# Side-chain replacements in a minibinder against ribosome-binding factor A

This site on ribosome-binding factor A from Bradymonadales posed a mixed chemical problem. A binder had to cover leucines and methionines on the target's helices, satisfy exposed backbone groups along a loop and strand, and accommodate several acidic side chains, some on a tail without regular structure. The starting design was a helical minibinder of 85 residues. None of the designs was made or assayed; all structures and binding effects were computed.

Target sequence: MAHSKRGYKRSTRVAQQLHEVIAMLLLSDVDDPRVQKVQVISVEVSPDLTNAKIFYVMLDQREADPKTQAGLERIEGYLKHEIGKQLDLRYMPHLTFIYDESVERGRHMDELLSNLDIPEEDV

Starting binder sequence: SEQAARMLQLILLQLIKQTFKKYKKKIKDPKKRKLLKKRFWEYSKKVGSDEYLQMLIETPEEQYEQVIEDVKKELLKIIREVKNA

Computed backbone of the complex, before any changes:
Amino acid sequence: MAHSKRGYKRSTRVAQQLHEVIAMLLLSDVDDPRVQKVQVISVEVSPDLTNAKIFYVMLDQREADPKTQAGLERIEGYLKHEIGKQLDLRYMPHLTFIYDESVERGRHMDELLSNLDIPEEDV
Amino acid sequence: SEQAARMLQLILLQLIKQTFKKYKKKIKDPKKRKLLKKRFWEYSKKVGSDEYLQMLIETPEEQYEQVIEDVKKELLKIIREVKNA
């Protein structure tokens, strides 16, 4: 069973690489305000490497937001361009952004998030 | 729980992102902005790793506020090092 994972490992490896690069770009390079609260949870790549599902949440919301979805779809071309510069992919998969409804928050986590403050330098 | 640890990990990644966005506006030197981006990306990869998640799973939830404070301290350390580079 473990010995026949070669094809499966390829899509999993691409998924891991895509996750890393997309998270980096959202952290550092994308300034669209509609996507600033997006956190990528996981990436799934189809076995034929033609489609990538990018599962995400927004930590300040408990439900999907059409504006955030539109923002992600608007930057797809930019993301593909930057991915192509950083990864040696034979084919650039189509990116589908999917809000992950399965992520649950308890009251303690909501309190941590609502009290989250950006660290300040002492002056 | 594993779900709580995963949520904390996402909260920490959001803190890193928000801190980066704030401080990149304050640092005008292009070389230092590039270094800030590199250092924040490196730390974000560490915090987002499965190894780090395992550490959070093993951390009692009553210690989660301390974990957040420790990350804030590390982010300030990175910022100071970049400014002094």

Each round applied one or two replacements to the current lead, the best binder up to that point, and was compared with it.

## Round 1: M7N/Q14Y

In binder helix 1, M7 lay against target R105 and M109, while Q14 touched target K37 and L59 and hydrogen-bonded to Q39. Predicted binding was weaker with M7N/Q14Y, so the starting design remained the lead. N7 kept only target M109, and Y14 added target L116 but lost the Q39 bond. Either reduced nonpolar contact or the missing bond could have been responsible.

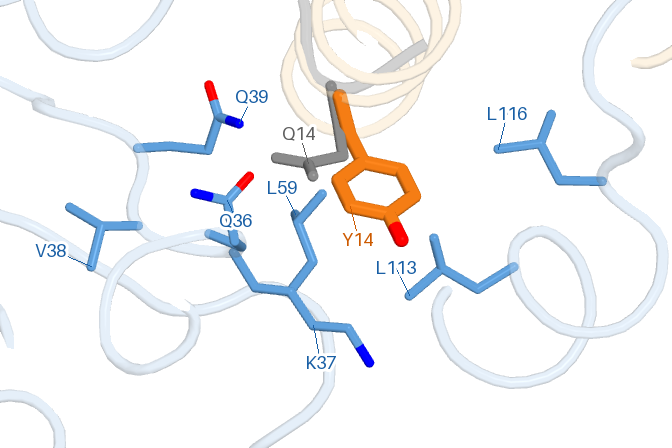
Q14Y, with the old side chain in gray, the new one in orange, and target residues including K37, Q39, L59 and L116 in blue. In every panel, a dashed line is a polar contact in that particular model; a bond that most other predictions lack is treated as absent in the text.

## Round 2: K72R

K72, in binder helix 4, rested on target D117 and P119, forming a salt bridge with D117 and a hydrogen bond to its backbone. Arginine was predicted to be neutral and was not kept. It preserved the backbone bond and P119 contact without the salt bridge, suggesting that this ion pair was dispensable or offset by small gains nearby.

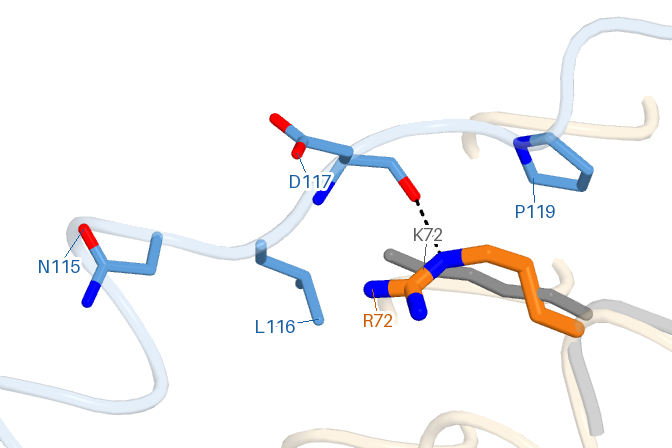
K72R beside target D117 and P119.

## Round 3: S44I

S44, in binder helix 2, only grazed target L27. Isoleucine left predicted affinity about the same, and the lead stood. I44 packed against that leucine, but binder Q14 and K17 lost hydrogen bonds to the target, which may have cancelled any benefit.

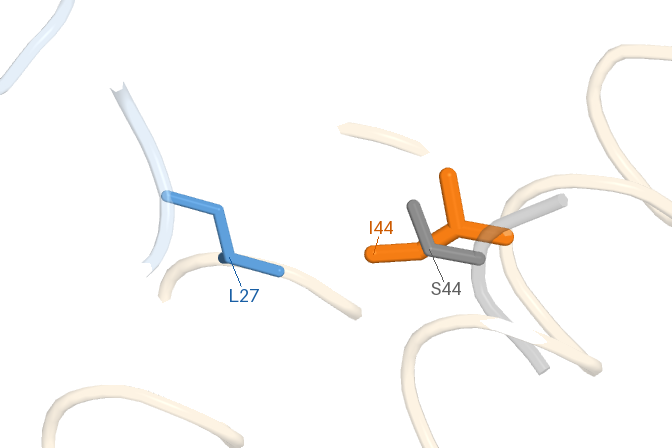
S44I next to target L27.

## Round 4: L13K

L13, in binder helix 1, sat at the edge of the interface, just reaching target Q39. With lysine, predicted affinity increased, and L13K entered the current lead. K13 only brushed target Q39 and V40, while binder Q14 gained a hydrogen bond to the backbone of target Q36. A polar residue may have suited this rim better, although its direct contacts did not explain the gain.

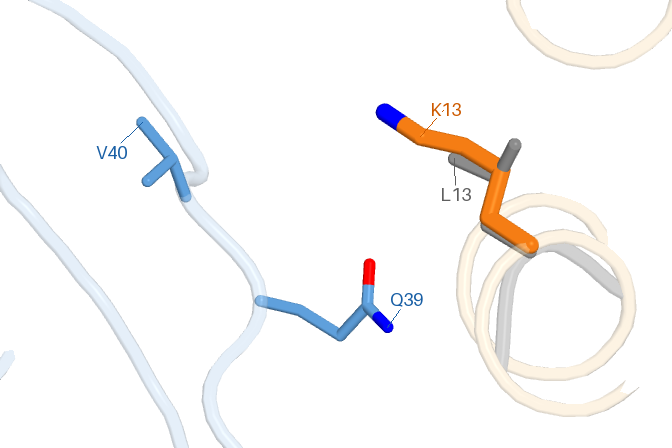
L13K near target Q39 and V40.

## Round 5: K17R/E65P

K17, in binder helix 1, touched target L27 and hydrogen-bonded to the backbones of Q36 and V38. E65, in binder helix 4, lay against target L112. The pair was expected to enhance affinity and was carried forward alongside L13K.

R17 retained the backbone bonds and extended its packing to target L26, while P65 stayed on target L112. Binder K21 exchanged a bond to the target L27 backbone for one to Q36, and the backbone of binder E61 bonded to target H108. Arginine's broad guanidinium group may have fitted better, or proline may have settled the local backbone, but neither replacement was tried alone.

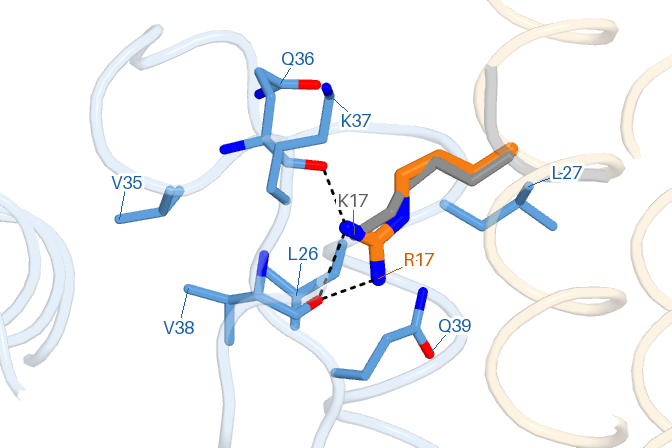
K17R among target L26, L27, Q36 and V38.

## Round 6: K83Y

Near the end of binder helix 4, K83 formed a salt bridge with target E121. Tyrosine made little difference to predicted binding and was not adopted. Y83 instead met target V123, as did binder Y23 and K26. An exposed ion pair and light packing on the tail may have been worth similar amounts.

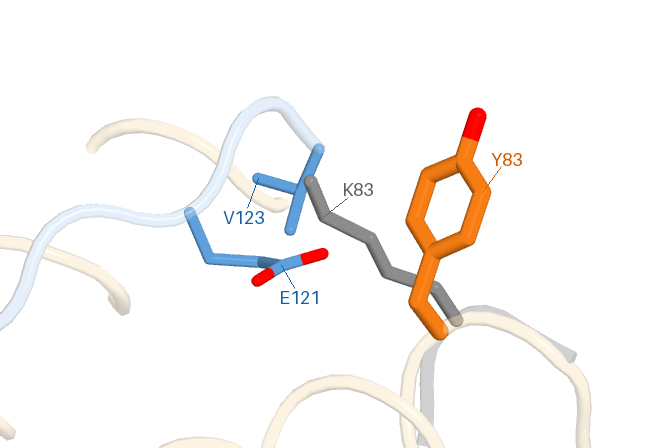
K83Y with target E121 and V123.

## Round 7: Q14R

Binder Q14 lay against target K37 and L59 and hydrogen-bonded to Q39 and the Q36 backbone. Predicted affinity decreased sharply with arginine, so glutamine stayed. R14 still bonded to target Q39 and gained a salt bridge with D60, but lost the packing and the Q36 bond. Binder K21 also lost its bond to target Q36. The longer side chain probably could not reproduce glutamine's close fit, and the new ion pair did not compensate.

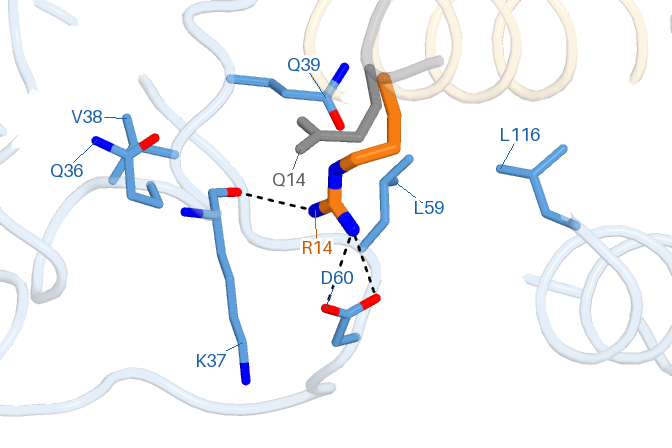
Q14R amid target Q36, K37, Q39, L59 and D60.

## Round 8: W41D

W41, in binder helix 2, covered target E20, A23, M24 and L27. Aspartate was predicted to be strongly deleterious and was discarded. D41 hydrogen-bonded to target S28, but packed only on M24 and sat close to the negatively charged D29. Lost coverage of the helix and charge repulsion probably both contributed.

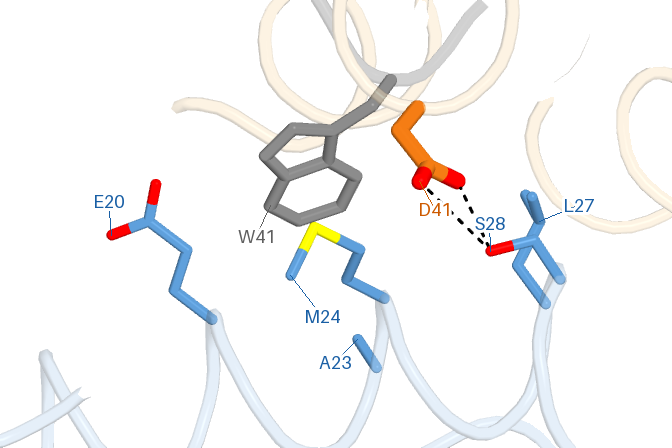
W41D facing target E20, A23, M24, L27 and S28.

## Round 9: R17W

Binder R17 rested on target L26 and L27 while bonding to the Q36 and V38 backbones. With tryptophan, predicted binding was much weaker, and the lead was unchanged. W17 lay on target L27 and S28 without those bonds, and binder Q14 lost its hold on target Q36 and K37. A rigid indole apparently could not substitute for a flexible donor able to reach backbone carbonyls.

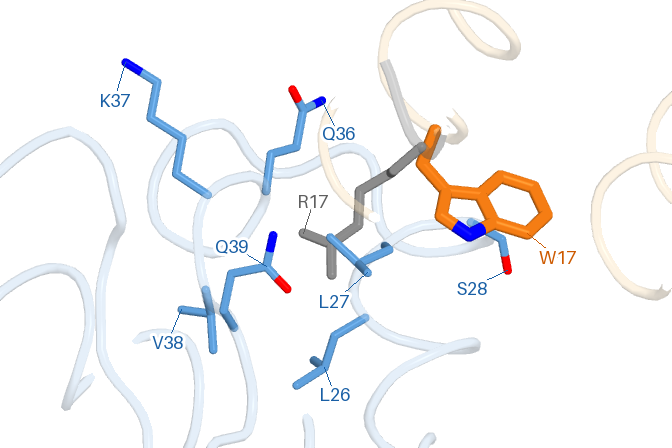
R17W with target L26, L27, S28, Q36 and V38.

## Round 10: I79Y

I79, in binder helix 4, made only glancing contact with target E121. Tyrosine was predicted to be neutral and was set aside. Y79 remained just as marginal, while binder Y23 traded its contacts with target E121 for packing on P119. The position seemed too peripheral for a larger ring to matter.

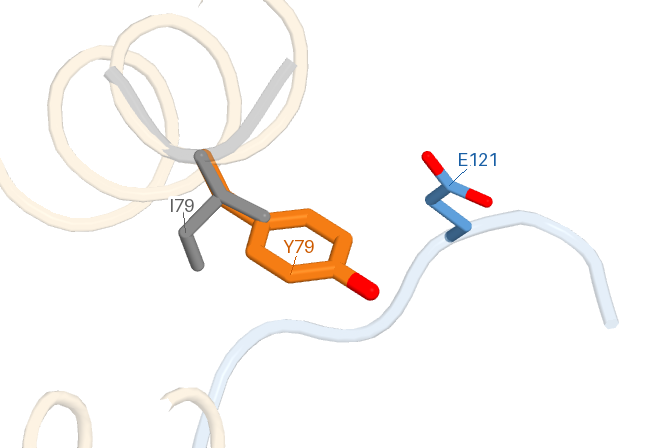
I79Y near target E121.

## Round 11: M7N/R17K

Binder M7 contacted target R105 and M109, and binder R17 linked target L26 and L27 with the Q36 and V38 backbones. Together, the replacements were expected to reduce affinity and were dropped. N7 lost target R105 but bonded to the E104 backbone; K17 kept its backbone bonds but lost target L26. Thinner packing was a plausible cause, though it could not be assigned to either position.

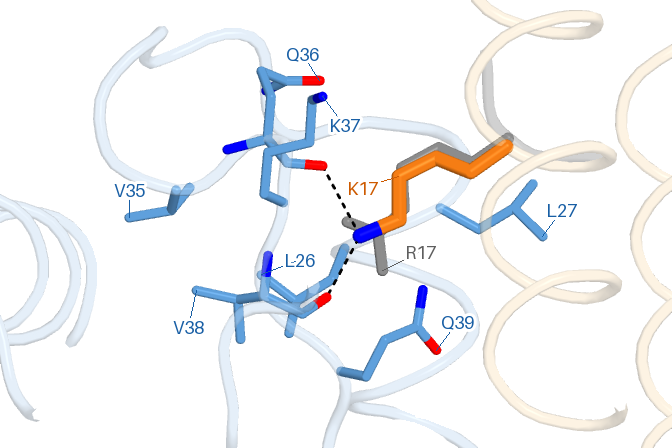
R17K alongside target L26, L27, Q36 and V38.

## Round 12: K21Y

K21, in binder helix 1, formed a salt bridge with target D31 and hydrogen bonds to Q36 and the L26 and V30 backbones. Tyrosine caused a large decrease in predicted affinity, so lysine was retained. The ring spread over target L27, V30, D31 and Q36, but only the V30 bond survived from the polar network. This loop probably favored a compact positive group that could engage several oxygens at once.

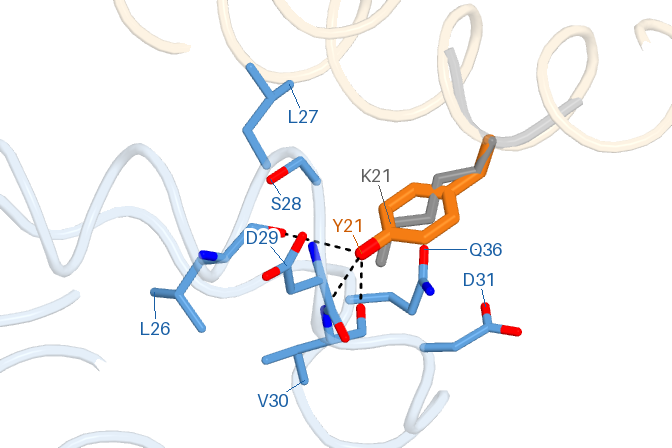
K21Y beside target L26, L27, V30, D31 and Q36.

## Round 13: L8F

L8, in binder helix 1, scarcely reached target M109 and L112. Predicted binding was essentially unchanged with phenylalanine, and the lead stood. F8 made fuller contact with both residues, as suited their nonpolar character. The contacts did not explain why this brought no gain.

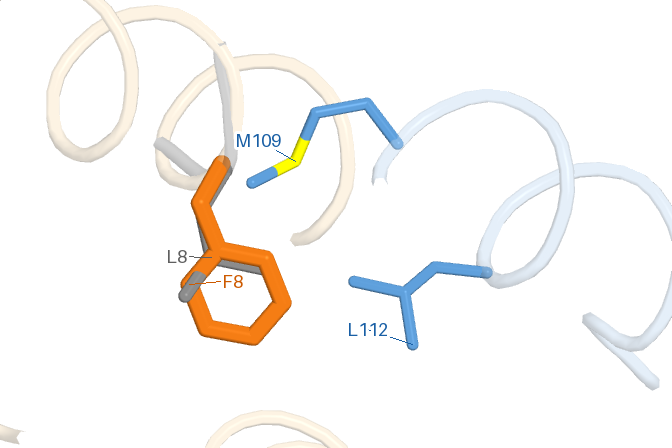
L8F opposite target M109 and L112.

## Round 14: F20Y

F20, in binder helix 1, lay across target L27 and S28. Tyrosine was expected to leave affinity about the same and was not carried forward. Y20 made the same contacts, suggesting that the ring did the work and the added hydroxyl was merely tolerated.

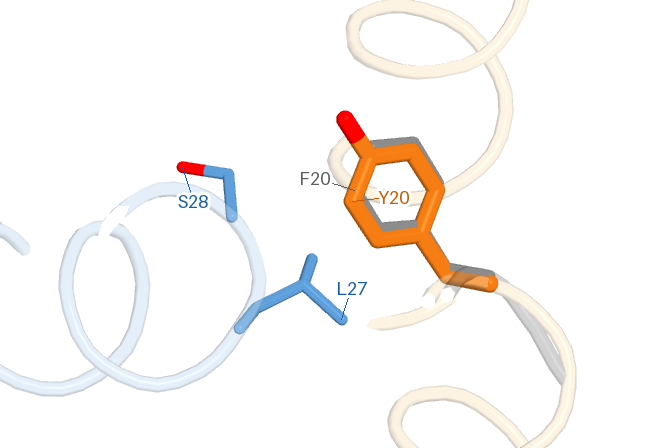
F20Y next to target L27 and S28.

## Round 15: K45N/E61K

K45, in binder helix 2, formed a salt bridge with target E20, while the backbone of E61, in binder helix 4, bonded to target H108. The combination was predicted to be deleterious and was rejected. N45 had no lasting target contact, whereas K61 kept the backbone bond and added packing on target H108. The lost salt bridge was a likely cause, but an effect of the charge reversal at position 61 could not be excluded.

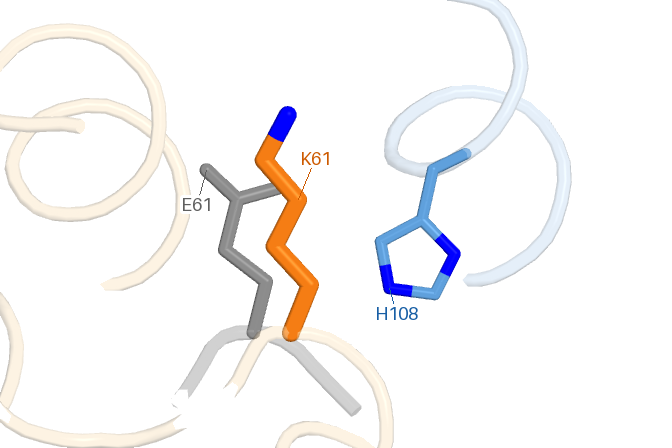
E61K beside target H108.

## Round 16: P65M

Binder P65 rested on target L112. Predicted affinity held steady with methionine, so proline stayed. M65 touched the same leucine, which suggested that the gain in round 5 had not depended on proline's ring. It could still have come from R17, from removing E65, or from both.

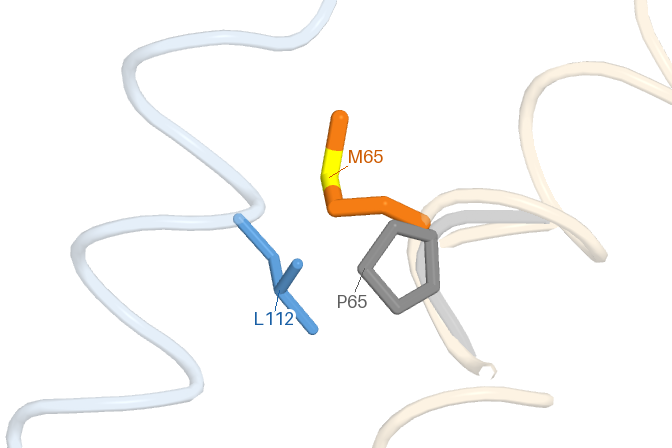
P65M with target L112.

## Round 17: F40L

F40, in binder helix 2, only skimmed target L27. Leucine was predicted to be neutral and was not adopted. L40 was equally peripheral, which probably explained the tolerance. Elsewhere, binder T19 lost contact with target I118 and P119, while binder L75 gained contact with that proline.

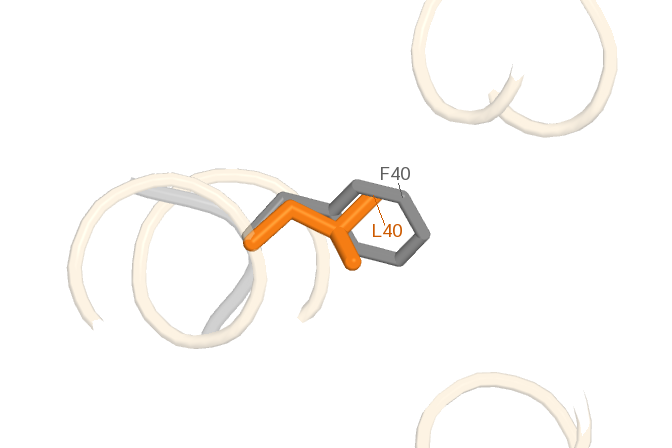
F40L, with no target residue close enough to be drawn.

## Round 18: W41R

Binder W41 spanned target E20, A23, M24 and L27. With arginine, predicted binding was about as strong, and the lead kept tryptophan. R41 packed against target M24 and L27, hydrogen-bonded to S28 and formed a salt bridge with D29. Unlike aspartate in round 8, it offered a long aliphatic stem and a complementary charge, which together probably made up for the missing ring.

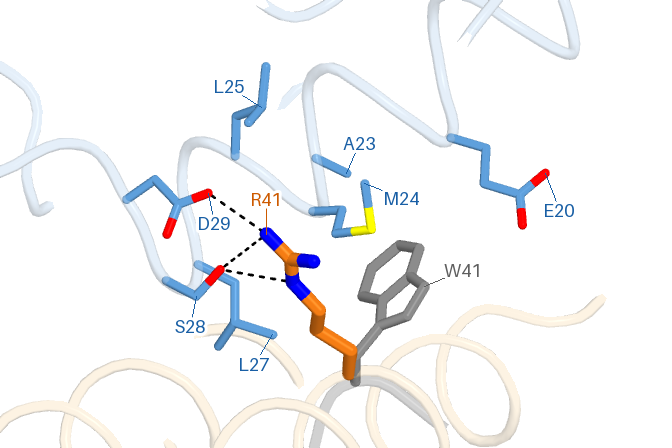
W41R facing target M24, L27, S28 and D29.

## Round 19: L15Y/R17K

In binder helix 1, L15 touched target L116, while R17 engaged target L26, L27 and the Q36 and V38 backbones. The pair was expected to reduce affinity greatly and was not kept. Y15 extended over target L116 through P119 and bonded to the D117 backbone, while binder Q18 lost target I118. K17 again lost target L26, and binder K21 lost its bond to target Q36. The bulkier tyrosine may have displaced the tail, but its effect could not be separated from that of R17K.

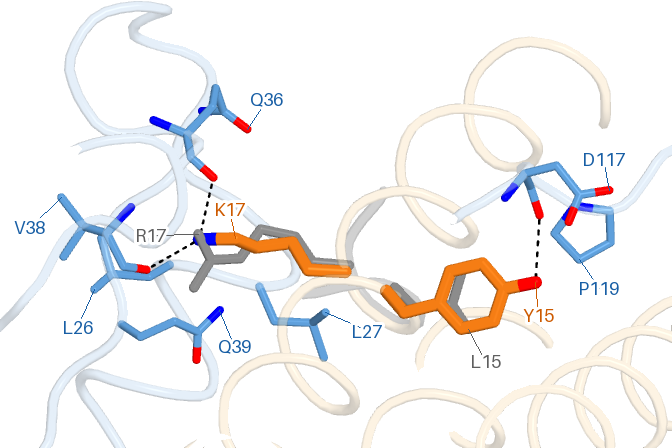
L15Y/R17K with target L26, L27, Q36, V38, D117 and P119.

## The resulting design: L13K/K17R/E65P

The best design overall was the lead from round 5, carrying L13K/K17R/E65P. Its predicted binding was much stronger than that of the starting design, and its interface was modelled with confidence.

Final binder sequence: SEQAARMLQLILKQLIRQTFKKYKKKIKDPKKRKLLKKRFWEYSKKVGSDEYLQMLIETPEEQYPQVIEDVKKELLKIIREVKNA

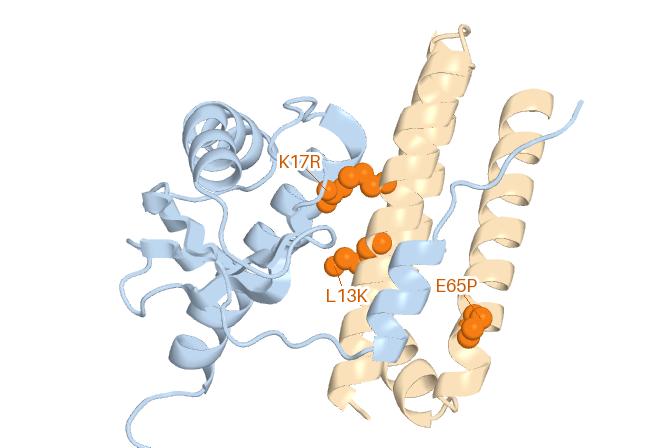
The whole complex, with the target in pale blue, the binder in pale orange and the L13K/K17R/E65P side chains as orange spheres.

## What this target wanted from a binder

The predictions favored well-placed hydrogen-bond donors on binder helix 1, facing the target between L26 and Q39. These were glutamine at position 14, a long, flexible cation at 17 and lysine at 21. Q14R, R17W and K21Y each greatly weakened predicted binding despite making new contacts. Arginine seemed preferable to lysine at 17, although every comparison included another replacement. At the neighboring rim position 13, lysine was favored over leucine.

On binder helix 2, position 41 called for a side chain long enough to cover target M24 and L27. Tryptophan and arginine both served, whereas a short acidic residue near target D29 was strongly disfavored. Keeping binder K45 opposite target E20 also looked prudent, as did keeping nonpolar binder M7 and L15 against target M109 and L116, though that evidence came only from paired replacements.

Binder positions 8, 20, 40, 44, 65, 72, 79 and 83 each accepted the single replacement tried without a clear change in predicted affinity. Extra packing at the margins earned little. Overall, the predictions favored preserving the bonds to the target's backbone and the coverage around target L27, and avoiding bulkier residues that gained surface contact at the expense of that polar network.